The target was thiol peroxidase, from bacteria.

Target sequence: MTTERTGIITFKGNGLTLLGTPAGVGDKAPSFNVLANDLSPRTLGDYKGKVVIISAVPSLDTGVCDMETRRFNQEAANLGEDVKILTVSCDLPFAQARWCGAAGVQAVETLSDHKDLSFGMAYGVVIKELRLLTRAVFVVDRNGTITHAQIVPEVTTEPDYAGAIAAAKKAI

Starting minibinder: SLYDLMALLDEKLNEGDLKTAKIPLDFIEMVLANRSDPRVYVERLREVLANFRAYRRRNPNPADAPEQDRIARQLEELIAAAAQ

Backbone model:
Amino acid sequence: MTTERTGIITFKGNGLTLLGTPAGVGDKAPSFNVLANDLSPRTLGDYKGKVVIISAVPSLDTGVCDMETRRFNQEAANLGEDVKILTVSCDLPFAQARWCGAAGVQAVETLSDHKDLSFGMAYGVVIKELRLLTRAVFVVDRNGTITHAQIVPEVTTEPDYAGAIAAAKKAI
Amino acid sequence: SLYDLMALLDEKLNEGDLKTAKIPLDFIEMVLANRSDPRVYVERLREVLANFRAYRRRNPNPADAPEQDRIARQLEELIAAAAQ
């Protein structure tokens, strides 16, 4: 049974409940099964050999999620081909594809956890009250170890980009 | 998934769970303020408001009425903004 965790996140100051098993620095990154924009499945193993930044967001349709994904897309050039950047949300794959097209985002891969909440439950980032992912950033090194983990305390605020990027560069 | 949040809102309002209902309502409001074409959701939001008003008529609760009024006004304002 997954323990419900309170006191970790707020939405506009209102406390929310996280579901799933927390994942932290030093843990082996949990596996997941999510959908790419073309409906093909993706697992963490598909990125073997890469440093992976995983940006979990509630929905690409919000302003902060939009800014976060655009910021990581801009940073992709500076990080090079050794780093893969994933944005995971519960948006449907075709909605994520339309967002990517409209936003001009090509370097960040958007992945949908809408079907099973596989990623959300494995990383402990499901918001019980919304059935969406909270805002969180994980960095996974080439050996599959989490080297950075941040659950953003207020869902409407941006994550620590500098911390995530520094962790990814160090893991190259 | 916005329609899923609207279904959740509808469900919680029709259970009388106003505290839980406010969370998806506030999130829907935030998302629609950022959307370029919120008009596609107006009909669904009107259904949610209509169902809530029907629930209130069948289940009068004076202790809840002030919060129910606030929620109804929030939905009315959201519908008006989305329809513009």

All structures were generated by models, and the effects on binding were predicted from them rather than measured.

## Step 1: K19R, F27W, E67M

Were the binder to take on K19R, F27W and E67M, the prediction ran, binding would improve. W27, on helix 2, kept the phenylalanine's contacts with target F11, P58, T62, L130 and L132, and also reached V155. Binder L8 gained target L130, while M30 lost target T62 and N34 its hydrogen bond to target D61.

Positions 19 and 67 made no steady contact before or after, so the larger ring probably helped by covering more of this mostly nonpolar patch, though it was not tested alone. This variant became the template, the design on which further edits were made.

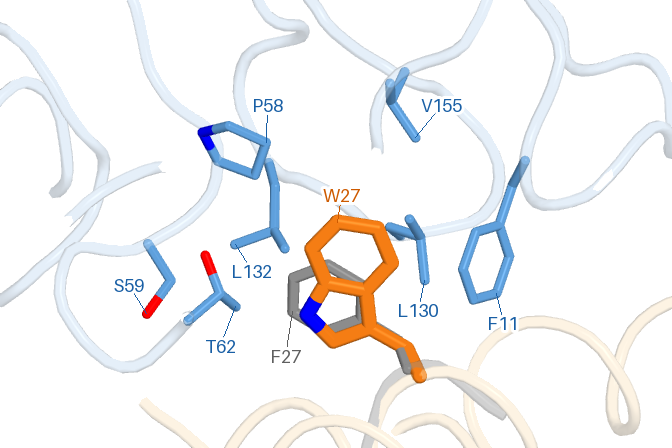
F27W with target F11, P58, L130, L132 and V155, showing the old side chain in gray, the new in orange and target residues in blue. Only one of the repeated predictions is pictured each time, with dashes for its possible hydrogen bonds; only those that persist from model to model count as bonds in the text.

## Step 2: L8V

Predicted engagement of the target by the L8V variant waned. On helix 1, leucine had touched target L130 and R131; valine reached only R131, and binder L5 lost target L132. The shorter side chain apparently could not span the gap, and L8 was retained.

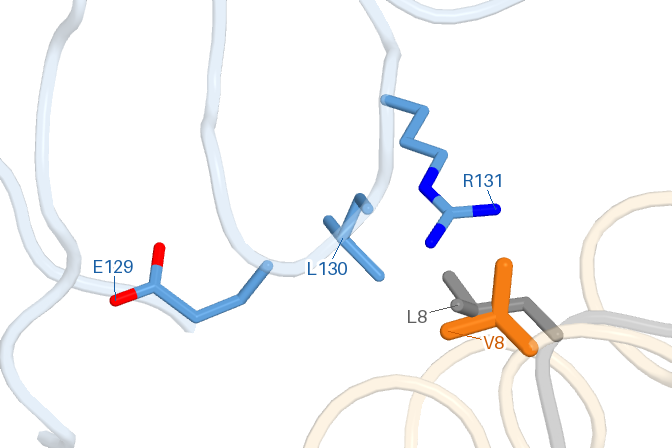
L8V beside target E129, L130 and R131.

## Step 3: I23H, W27M, N34Y

In the I23H, W27M and N34Y variant, the binder's modelled hold was far weaker. No reliable pose emerged, so the new contacts were unknown. In the template, I23 lay against target L16, E129 and L130, W27 covered the nonpolar patch, and N34 had no steady partner. Changing both hydrophobic anchors plausibly undermined the fit. The edits were dropped.

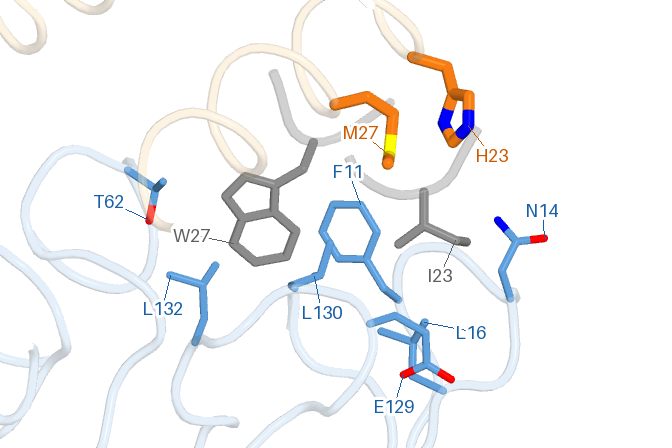
W27M and I23H with target F11, L16, E129, L130 and L132.

## Step 4: P24V

Were the binder to adopt P24V, the expected result would be better binding. Proline had rested on target L130, whereas valine only grazed E129 and L130. Nearby, binder R19 gained a hydrogen bond to the backbone of target G15 and binder T20 met target E129, although L5 loosened from target L130 and L132.

Proline lacks the backbone NH that a helix uses for hydrogen bonding, so replacing it may have let helix 2 settle better against the target. This variant became the template.

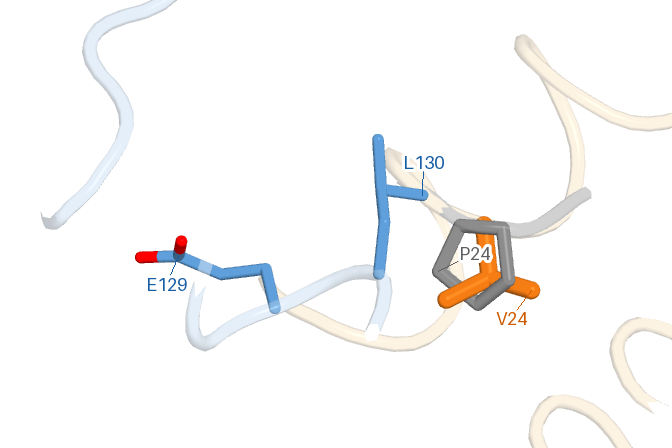
P24V next to target E129 and L130.

## Step 5: L8K, R19A, I23Q

With L8K, R19A and I23Q, computed engagement fell sharply, and the binder could not be placed with confidence. Binder L8 and I23 had both touched target L130, a nonpolar partner that lysine and glutamine probably suited poorly. Alanine also replaced the residue bonded to target G15. The individual costs could not be separated, and the template stood.

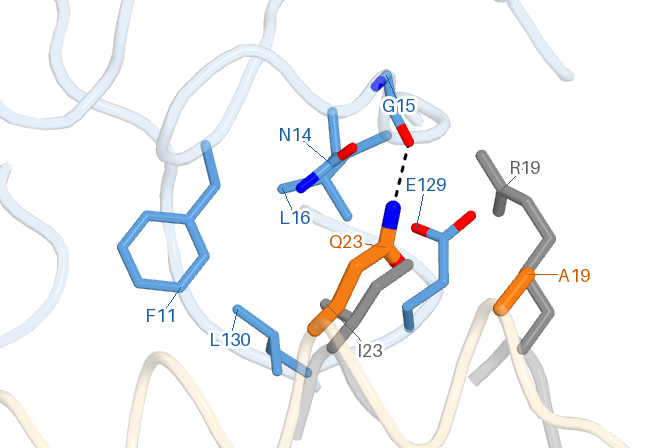
I23Q and R19A with target G15, L16, E129 and L130.

## Step 6: D26I, N34S, R35K

In the D26I, N34S and R35K variant, the predicted hold was much weaker. Yet I26 touched target F11 as aspartate had, S34 still brushed target D61, though no longer T62 or G63, and K35 preserved the binder loop's salt bridge to D61. The contacts did not explain so large a loss. None of the edits was kept.

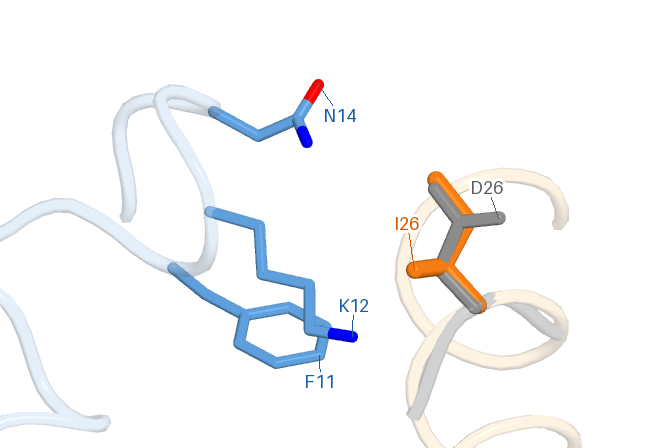
D26I near target F11, K12 and N14.

## Step 7: D4N, W27L, V31R

Taking on D4N, W27L and V31R would, by prediction, cost the binder heavily. Of the tryptophan's partners, L27 kept only target F11, and binder L8 and E11 lost target R131. Where valine had skimmed target D61 and T62, R31 lay against both, forming a salt bridge to D61 and a hydrogen bond to target S59. Binder I23 and D26 also gained contacts, while position 4 still had no steady partner.

The added contacts seemingly could not make up for the lost nonpolar ones, and the template was unchanged.

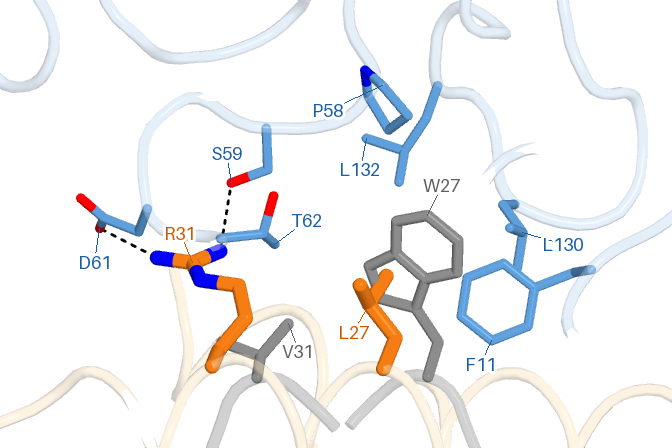
W27L and V31R with target F11, S59, D61, T62 and L130.

## Step 8: D4W

Modelled engagement by the D4W variant declined. The aspartate on helix 1 had made no steady contact, while tryptophan reached target L130 and R131. More contact thus brought no benefit, for reasons the contacts did not reveal. D4 stayed.

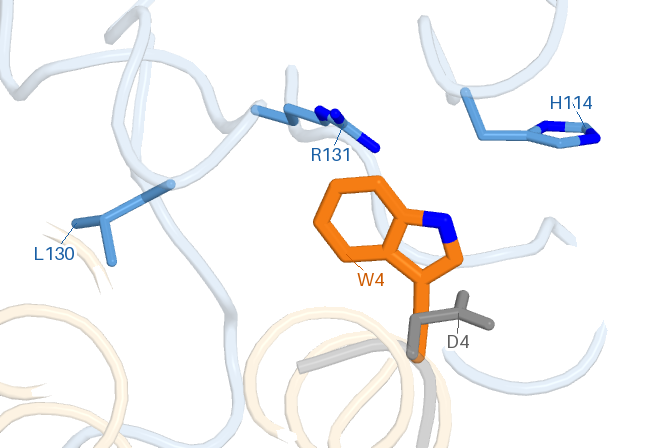
D4W beside target H114, L130 and R131.

## Step 9: E11W, R19Y, I23T

In the E11W, R19Y and I23T variant, the computed hold was far weaker. Y19 maintained the hydrogen bond to target G15, but W11 forfeited glutamate's salt bridge to target R131, which binder L8 also left. The smaller, polar T23 kept target L130 and lost L16 and E129. Either set of losses could have mattered, and the variant was discarded.

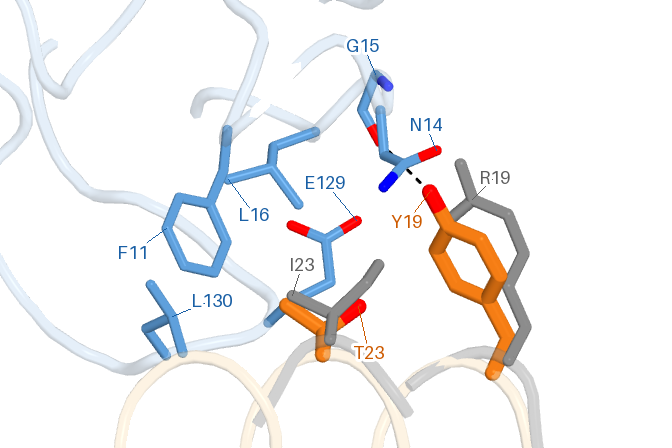
I23T and R19Y with target G15, L16, E129 and L130.

## Step 10: L8S, I23V, W27F

Were the binder to carry L8S, I23V and W27F, the predicted result would be a loss of binding. Each side chain shrank: S8 lost target L130 and R131, V23 lost target E129, and F27 lost target V155 while touching T62. Binder E11's salt bridge also disappeared. New contacts from binder V24, M30 and N34 apparently did not offset the reduced reach, so the template remained.

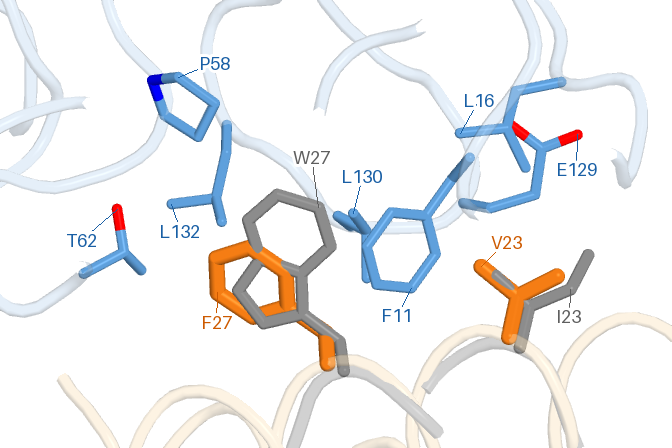
W27F and I23V with target F11, L16, P58, E129 and L130.

## Step 11: L5M, K12E, W27V

Predicted engagement by the L5M, K12E and W27V variant dropped steeply, with no dependable pose. Binder L5 had only brushed the target, and binder K12 had sat near the likewise positive target R131, so glutamate might have eased repulsion. Any such benefit was probably overwhelmed by replacing the broad tryptophan ring with valine, although no edit was isolated. All were set aside.

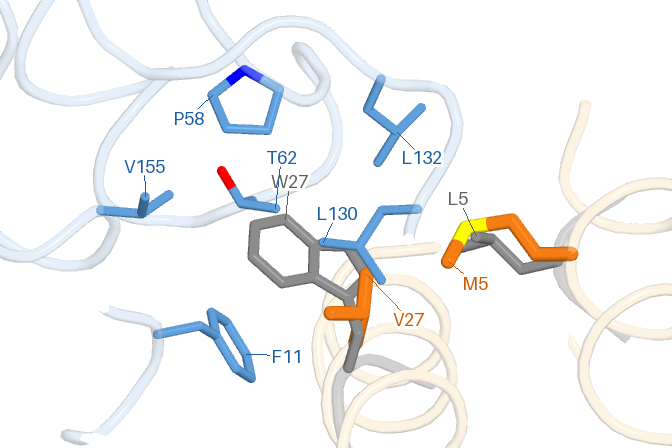
W27V and L5M with target F11, P58, L130, L132 and V155.

## Step 12: L8W, E11M, M30H

In the L8W, E11M and M30H variant, the modelled grip was much weaker. W8 kept target R131 and hydrogen-bonded to the backbone of E129, but left L130. Uncharged M11 lost the salt bridge, while H30 retained methionine's contact with target F11 and added target K12. The losses on helix 1 may have outweighed the gains. The template was kept.

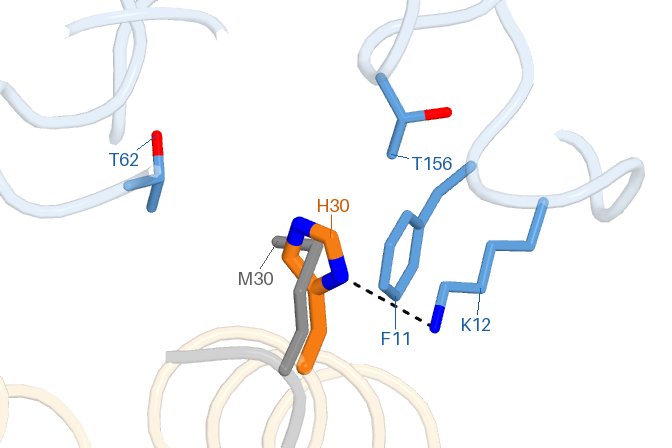
M30H among target F11, K12, T62 and T156.

## Step 13: D26F

Were the binder to acquire D26F, a large loss of binding would be expected. Aspartate had lain against target F11, but with phenylalanine no trustworthy pose was found. Although aromatic rings often pair well, this site may have lacked room for another, or favored the negative charge. The edit was not carried forward.

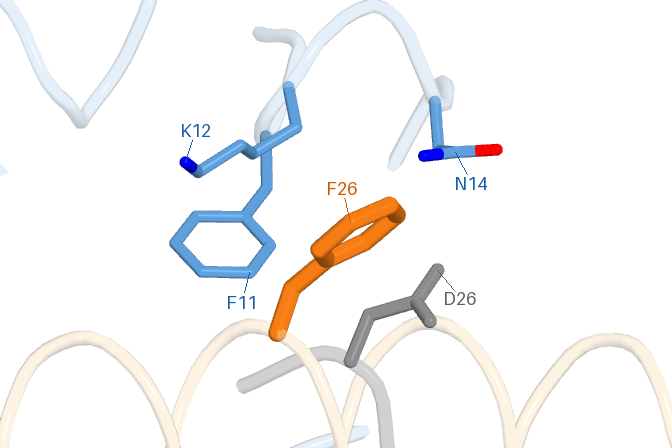
D26F near target F11, K12 and N14.

## Step 14: L5F, E11D, M30Q

Computed engagement by the L5F, E11D and M30Q variant waned greatly. F5 settled onto target L130 and L132, which leucine had only grazed, and Q30 exchanged target F11 for T62 and a hydrogen bond to target K12. Meanwhile D11 lost the salt bridge, and binder L8 lost target L130 and R131. Aspartate may have been too short, or F5 may have shifted helix 1. The template stood.

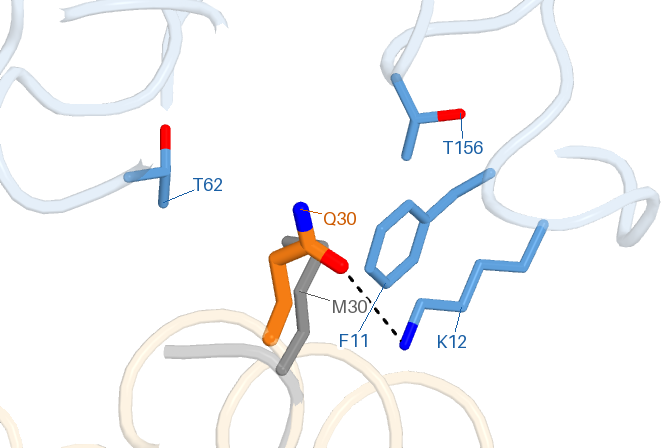
M30Q among target F11, K12, T62 and T156.

## Step 15: D26G

In the D26G variant, the binder's predicted hold was weaker. Lacking a side chain, glycine scarcely reached target F11, and its flexibility may also have destabilized helix 2. D26 was retained.

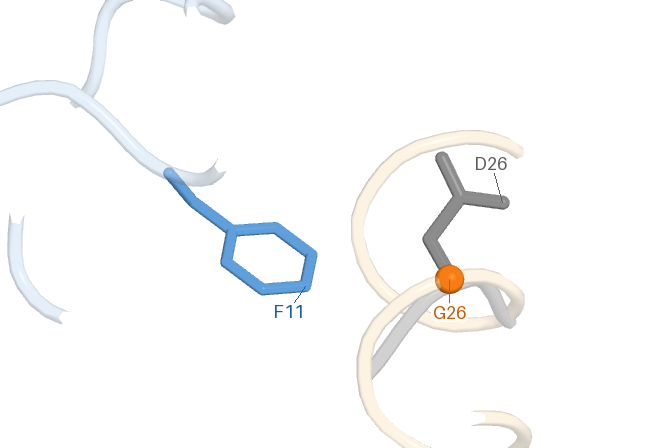
D26G beside target F11.

## The final design

The best design was the template from step 4, carrying K19R, P24V, F27W and E67M. It had a confidently modelled interface and was predicted to bind far better than the start.

Final sequence: SLYDLMALLDEKLNEGDLRTAKIVLDWIEMVLANRSDPRVYVERLREVLANFRAYRRRNPNPADAPMQDRIARQLEELIAAAAQ

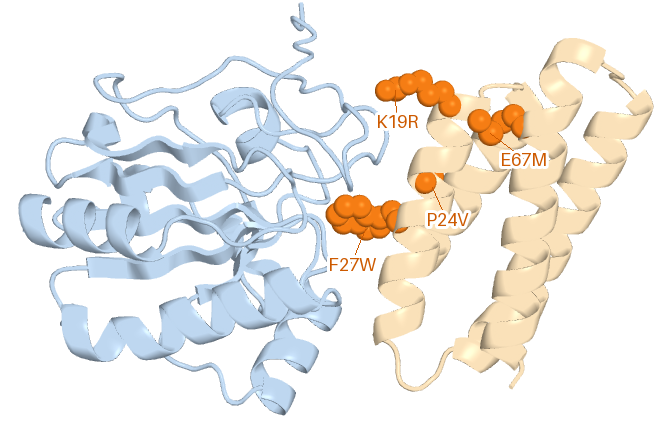
The final complex, with the target pale blue, the binder pale orange and side chains that differ from the start as orange spheres.

The predictions favored a binder whose helices laid nonpolar side chains across the target's loops. On helix 2, this meant a large aromatic, W27, against target F11, P58, L130, L132 and V155, and a branched aliphatic, I23, against target L16, E129 and L130. Valine was preferred to proline at 24, while D26 and M30 adjoined target F11. On helix 1, position 8 favored leucine's reach to target L130. Polar links bordered this core: binder E11 to target R131, binder R35 to target D61, and binder R19 to the backbone of target G15.

Single edits argued against valine at 8, tryptophan at 4, and phenylalanine or glycine at 26. Combined edits suggested, less directly, avoiding smaller residues at 27, smaller or polar ones at 23, and the loss of glutamate at 11.